User: The target is a bacterial carrier domain-containing protein.

Target sequence: MTKQDFIEKLEQLTEAESGTFTEKTVLGETARWDSLIIVGFMAMVDESMGFAPSPKDIAKCKTIGDLLTIVSSGIKG

Starting nanobody, numbered sequentially along the chain: QVQLVESGGGLVQAGDSLRLSCAASGLTSSIKFMGWFRQAPGREREFVASIILKSGSSYGTDSVKGRFAISRDNAKNTMYLQMNSLKPEDTAVYYCAANGFGGGRLGPPYWGQGTQVTVSS

Predicted starting complex, target first:
Amino acid sequence: MTKQDFIEKLEQLTEAESGTFTEKTVLGETARWDSLIIVGFMAMVDESMGFAPSPKDIAKCKTIGDLLTIVSSGIKG
Amino acid sequence: QVQLVESGGGLVQAGDSLRLSCAASGLTSSIKFMGWFRQAPGREREFVASIILKSGSSYGTDSVKGRFAISRDNAKNTMYLQMNSLKPEDTAVYYCAANGFGGGRLGPPYWGQGTQVTVSS
């Protein structure tokens, strides 16, 4: 999937308005980021990319850009 | 209708093991993951472990890493949490949860009623 596709899926997952997220968007401030959203994110990545990122790696992330880094193997150009 | 029923909780001594079961019924294809959460008195409900139904991938939080293992019996629609080397800080009500997607967004979670685990020192 592309970077833009990933960001759009995060908007859908968190019920944010389309076009409002960027790589600088802060998790838990601008983007809803509770335990259920985190597990939902793991399931979304598994469905889209074939692997589930670990909650430990996710817990180190502060922005959407950080999430892109931990799933970078599934992102196209 | 999705229903989740936990069992296997109880009072045990530190160092003991317990296995929790979550019997699920009414799971639809939209349900993508199941997991265990726990809530100690006066604290927020916290993630313990999850399993992604499609891949079988699982992960537990750091505080239970190497001690707890989540697994699933697909034929019985039952998820398990094997808890080894129990500590007093594991004392909590343990909840089974199931969730999935609708229209690309996370739907409301389904929660069980909870099972009490008490670990005495």

All structures and binding effects here are computed predictions, not laboratory measurements.

Suppose leucine 106 to phenylalanine is introduced into the binder. What happens to its binding?

Model: It is predicted to weaken. Leu106, in CDR3, rests against the target's Leu36 and Ile37. The mutant cannot be placed reliably on the target, so its new contacts are unknown, though a rigid ring may fit poorly there. The starting design remains the parent sequence, the best so far.

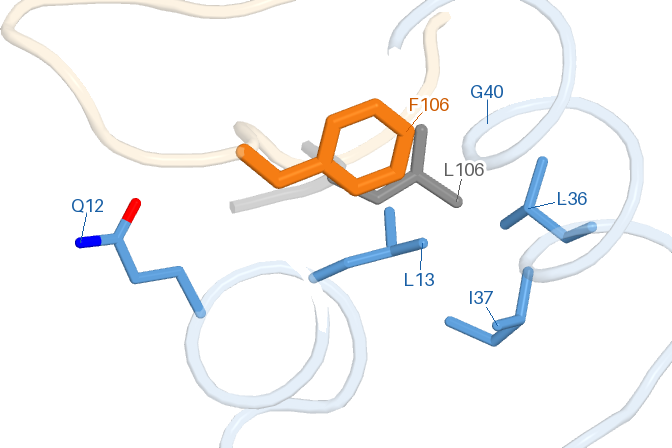
Leucine 106 to phenylalanine near the target's Leu36 and Ile37, with the old side chain gray, the new one orange and target residues blue. Here and below, any dashes link polar atoms that lie close in one sampled model; the text goes by what most predictions agree on, which may be fewer bonds.

User: Rate phenylalanine 33 to leucine as positive, negative or null for affinity.

Model: Negative, by prediction. Phe33, in CDR1, covers the target's Val39, Gly40 and Ala43, whose small size leaves room for a broad ring. Leucine may underfill that space, but the mutant's binding geometry is too uncertain to tell.

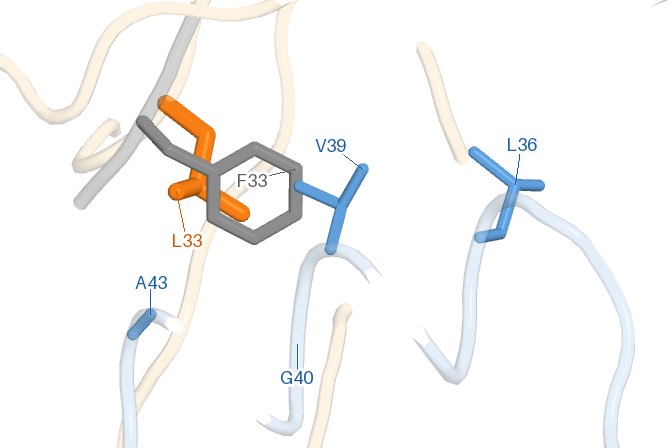
Phenylalanine 33 to leucine, with the target's Val39, Gly40 and Ala43.

User: True or false: tyrosine 59 to glutamine strengthens binding.

Model: False; predicted binding gets weaker. This CDR2 position touches the target's Met42 and Pro55 with either side chain. Those nonpolar partners probably suit an aromatic face better than a flexible, polar amide.

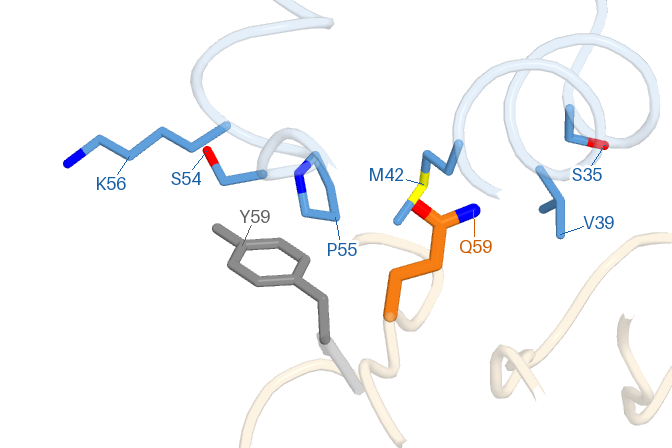
Tyrosine 59 to glutamine, with the target's Val39, Met42 and Pro55.

User: How would you describe the impact of isoleucine 52 to tyrosine together with arginine 105 to tyrosine?

Model: Negative, in the prediction. Ile52 in CDR2 sits against the target's Met42, Ala43 and Asp46, while Arg105 in CDR3 meets its Glu15. No dependable arrangement emerges for the mutant. Crowding at 52 or the lost charge at 105 could be responsible.

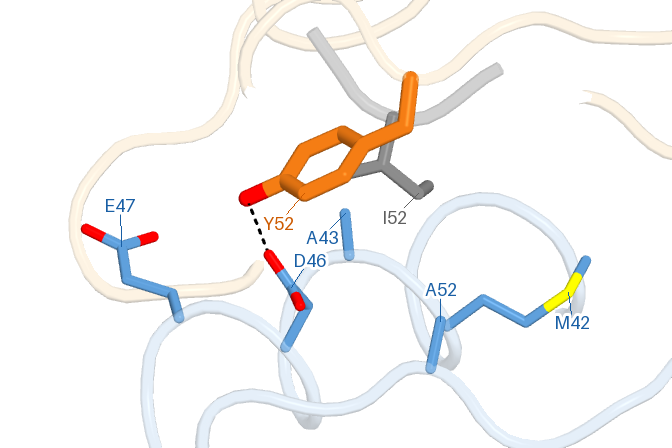
Isoleucine 52 to tyrosine, with the target's Met42, Ala43 and Asp46.

User: Does proline 109 to valine improve binding, or is it a liability?

Model: Neither; it is predicted to be about neutral and is not kept. Pro109 in CDR3 touches the target's Leu36, whereas valine finds no lasting partner. Changes elsewhere may balance out: the binder's Tyr59 gains the target's Ser35 and Ile38, for example, while Arg105 loses the target's Glu15.

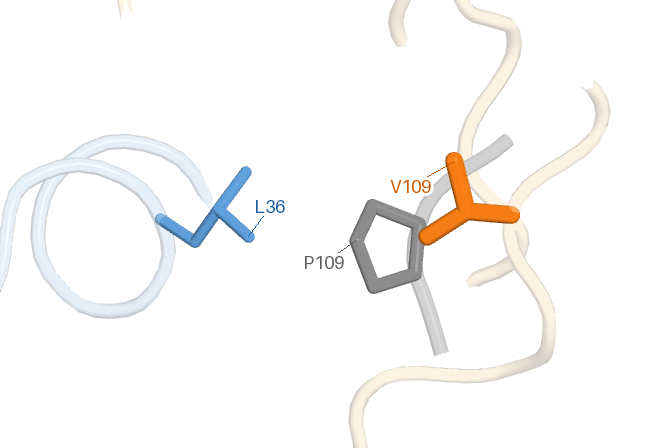
Proline 109 to valine, with the target's Leu36.

User: Suppose lysine 54 to arginine is introduced. What happens?

Model: Binding is predicted to improve, and this mutant becomes the parent sequence. Lys54 in CDR2 only grazes the target's Asp46 and Glu47. Arginine lies against the target's Asp46 and Gly50, forming a salt bridge with the first and a hydrogen bond to the backbone of the second. The charge is unchanged, so the gain probably comes from arginine's reach and its additional hydrogen-bond donors, despite some lost CDR3 contacts.

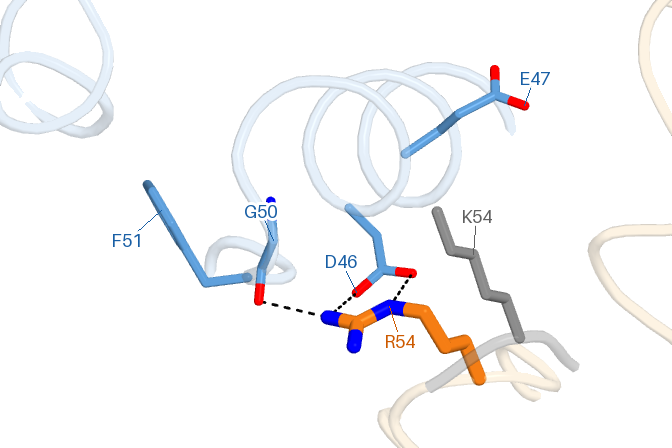
Lysine 54 to arginine, with the target's Asp46, Glu47 and Gly50.

User: Rate arginine 54 to serine as positive, negative or null.

Model: Negative for predicted affinity. Serine can hydrogen-bond to the target's Asp46, but the salt bridge and the contacts with its Gly50 disappear. A short, neutral side chain seems unable to replace them.

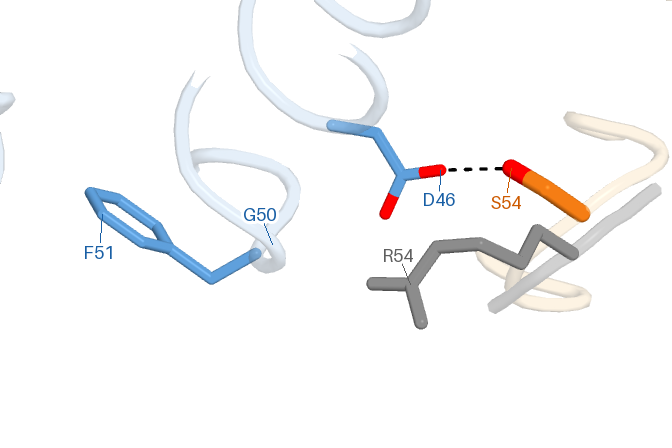
Arginine 54 to serine, with the target's Asp46 and Gly50.

User: True or false: serine 58 to leucine strengthens binding.

Model: False; predicted binding is essentially unchanged, and serine stays. Both side chains at this CDR2 position merely brush the target's Met42 and Pro55, so the added hydrophobic surface probably has little to bury itself against.

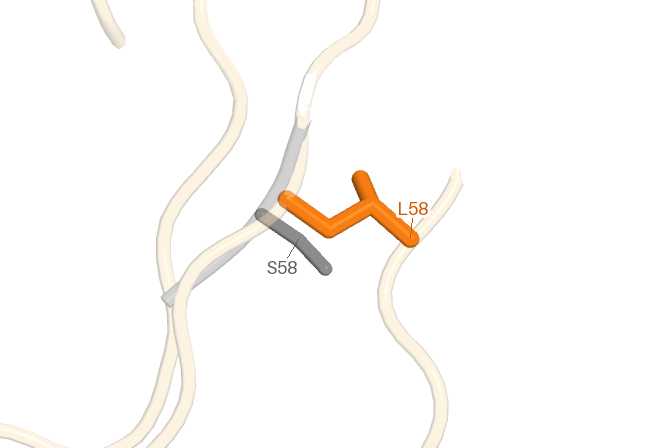
Serine 58 to leucine, with no target residue near enough to be drawn.

User: How would you describe the impact of serine 55 to histidine?

Model: It is predicted to be negative. Ser55 in CDR2 lies at the fringe of the target's Asp46 and Ala52. Histidine touches and hydrogen-bonds to that aspartate, but the binder's Ile52 loses it, and Arg54 no longer rests on the target's Gly50. The ring seems to gain its contacts at its neighbors' expense.

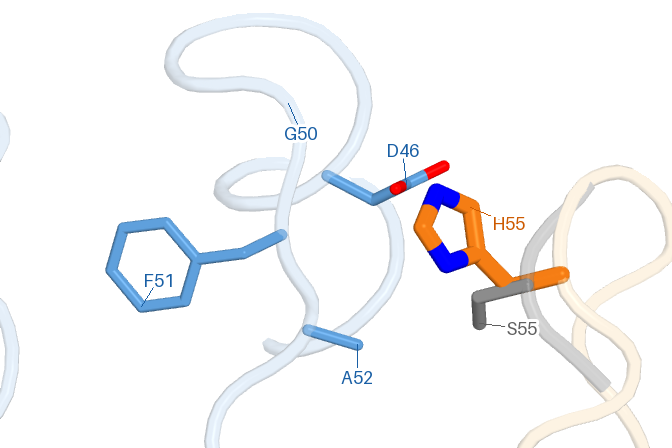
Serine 55 to histidine, with the target's Asp46, Gly50 and Ala52.

User: Does isoleucine 52 to leucine with serine 58 to threonine improve binding, or is it a liability?

Model: The pair improves predicted binding, and both mutations enter the parent sequence. Leu52 meets the target's Met42, Ala43 and Asp46 just as isoleucine does, and Thr58 remains as marginal as serine. Leucine's different branching may fit the helix better, but the contacts do not explain the gain, and neither mutation can be credited alone.

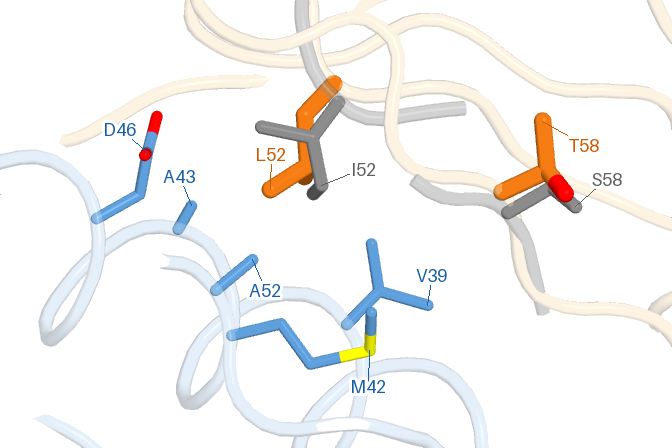
Isoleucine 52 to leucine and serine 58 to threonine, with the target's Met42, Ala43 and Asp46.

User: Suppose serine 55 to tyrosine is introduced. What happens?

Model: Predicted binding weakens sharply. Tyrosine presses against the target's Asp46, which serine hardly reaches, and the binder's Arg54 loses its salt bridge there. As with histidine, a bulky residue at 55 appears to disturb its neighbors, and new contacts in CDR1 and CDR3 do not compensate.

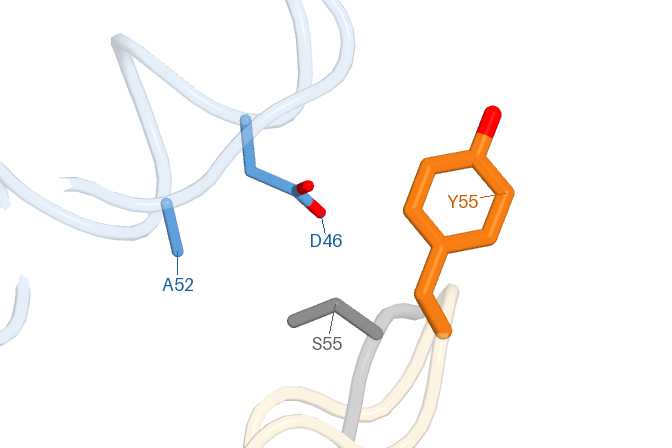
Serine 55 to tyrosine, with the target's Asp46 and Ala52.

User: Rate arginine 54 to asparagine as positive, negative or null.

Model: Negative, according to the prediction. Asparagine offers a hydrogen bond to the target's Asp46 but gives up the salt bridge and the contact with its Gly50. This echoes serine, suggesting that polarity alone is insufficient.

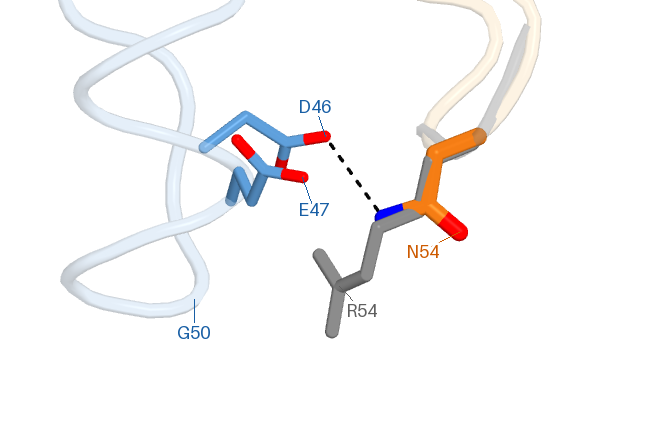
Arginine 54 to asparagine, with the target's Asp46, Glu47 and Gly50.

User: True or false: threonine 58 to tyrosine with tyrosine 59 to valine strengthens binding.

Model: False; binding is expected to weaken. In the parent sequence, Tyr59 spans the target's Ser35, Ile38, Val39, Met42 and Pro55, while valine reaches only Met42 and Pro55. Tyr58 makes no persistent contact in place of threonine's faint ones. Losing the ring at 59 is a plausible cause, given the glutamine mutant, but these mutations are not separated.

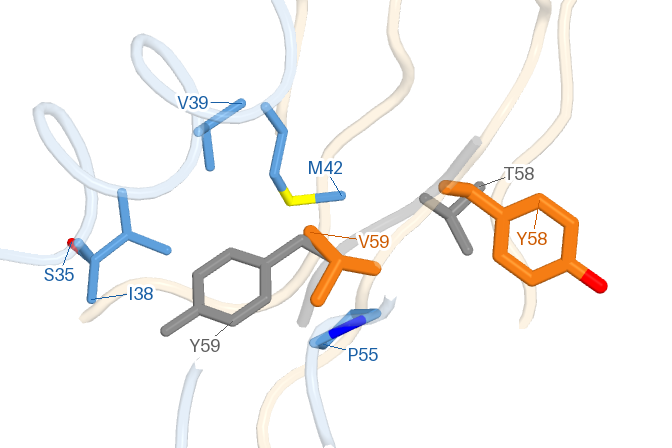
Threonine 58 to tyrosine and tyrosine 59 to valine, with the target's Ser35, Ile38, Val39, Met42 and Pro55.

User: How would you describe the impact of leucine 52 to phenylalanine?

Model: Strongly negative for predicted binding. The ring keeps leucine's partners and adds the target's Val39 and Ala52. However, the binder's Phe33, Phe47 and Ser50 lose the target's Leu36, Ser35 and Val39, respectively. An oversized side chain may be levering the surrounding surface out of place.

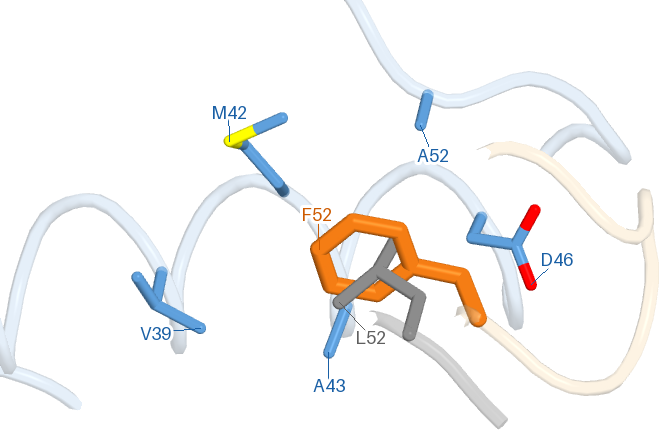
Leucine 52 to phenylalanine, with the target's Val39, Met42, Ala43, Asp46 and Ala52.

User: Does arginine 54 to glycine improve binding, or is it a liability?

Model: It is a major liability in the prediction. Glycine scarcely reaches the target's Asp46, and the salt bridge, hydrogen bonding and contact with the target's Gly50 all vanish. It lacks even the hydrogen bond that serine and asparagine retain, and it may also loosen the loop.

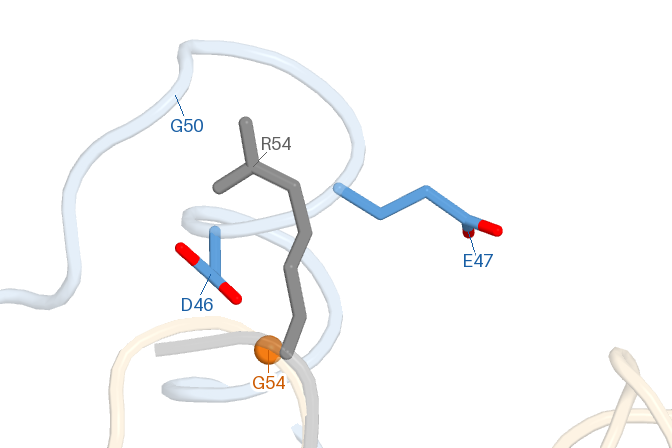
Arginine 54 to glycine, with the target's Asp46, Glu47 and Gly50.

User: Suppose asparagine 99 to valine is introduced. What happens?

Model: Binding is expected to improve, making this mutant the parent sequence. Asn99, at the base of CDR3, only skims the target's Leu36, and valine has no consistent target contact. The contacts therefore do not account for the gain; valine might help support the loop's shape.

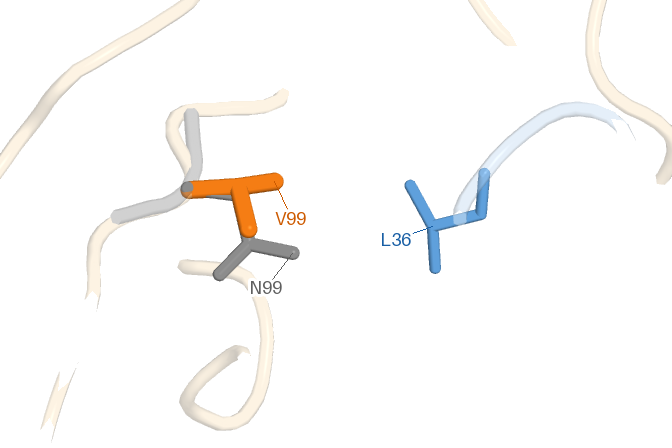
Asparagine 99 to valine, with the target's Leu36.

User: Rate phenylalanine 33 to leucine with leucine 52 to phenylalanine as positive, negative or null.

Model: Strongly negative for predicted affinity. Leu33 keeps the target's Val39 but loses its Leu36, while Phe52 gains that valine and loses the target's Asp46. The salt bridge from the binder's Lys32 to the target's Glu47 also breaks. Each mutation is unfavorable alone in an earlier parent sequence, and combining them brings no rescue.

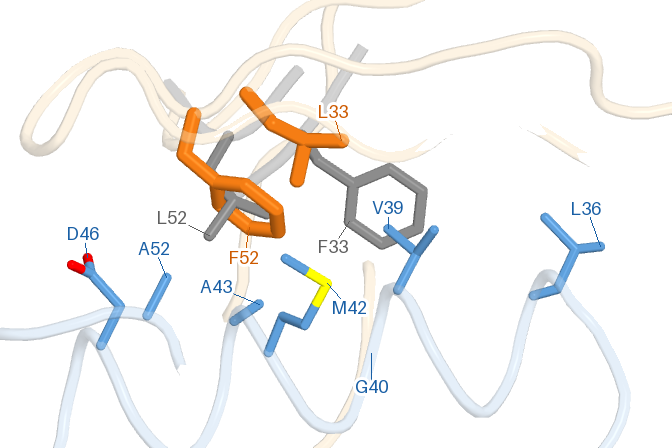
Phenylalanine 33 to leucine and leucine 52 to phenylalanine, with the target's Leu36, Val39, Met42, Ala43 and Asp46.

User: True or false: leucine 52 to asparagine strengthens binding.

Model: False; predicted binding gets much weaker. Asparagine abandons the target's Met42, Ala43 and Asp46 and just grazes its Ala52. The binder's Lys32 and Arg105 also lose their links to the target's Glu47 and Glu15. Alongside the phenylalanine mutant, this suggests the site needs both nonpolar character and moderate size.

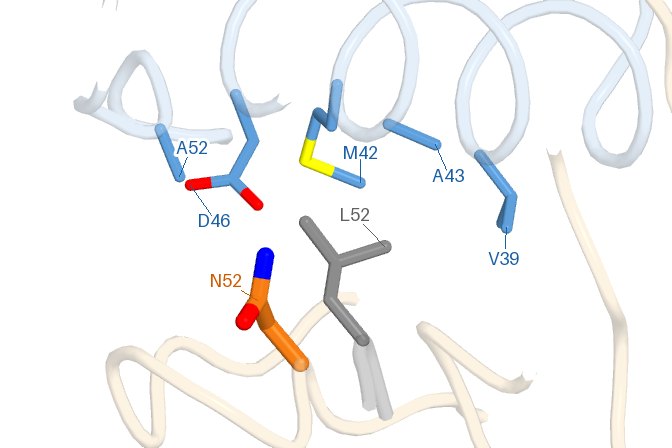
Leucine 52 to asparagine, with the target's Met42, Ala43, Asp46 and Ala52.

User: Which design is best overall?

Model: It carries isoleucine 52 to leucine, lysine 54 to arginine, serine 58 to threonine and asparagine 99 to valine. It is predicted to bind far better than the starting design, with a confidently modelled interface.

Final sequence: QVQLVESGGGLVQAGDSLRLSCAASGLTSSIKFMGWFRQAPGREREFVASILLRSGSTYGTDSVKGRFAISRDNAKNTMYLQMNSLKPEDTAVYYCAAVGFGGGRLGPPYWGQGTQVTVSS

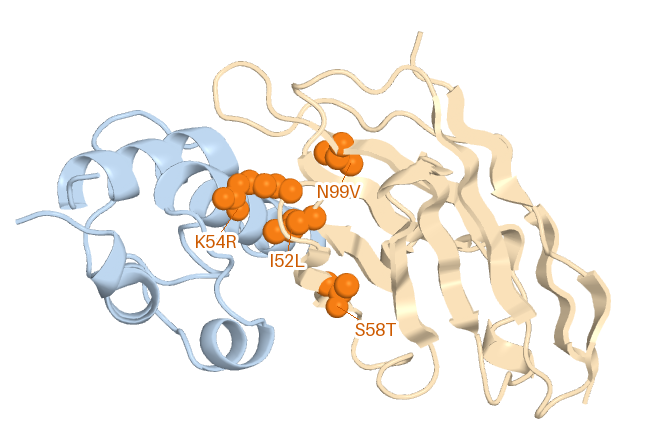
The final complex, with the target pale blue, the binder pale orange and side chains that differ from the start as orange spheres.

User: What does this target want from a binder?

Model: The predictions favor nonpolar coverage of the target's helical face from Ser35 to Met44. The binder supplies it with aromatic rings at Phe33, Phe47, Tyr59 and Phe101, and medium aliphatic side chains at Leu52 and Leu106. Positive charges meet the surrounding acids: Arg54 pairs with the target's Asp46, Lys32 with its Glu47 and Arg105 with its Glu15. Of these, Arg54 has the clearest support, while Lys32, Phe47 and Phe101 are never varied.

The predictions also favor a small residue at binder position 55 and valine at 99, while 58 and 109 appear more tolerant. They disfavor rings at 52, 55 and 106, asparagine at 52, short neutral residues at 54, and giving up the rings at 33 and 59.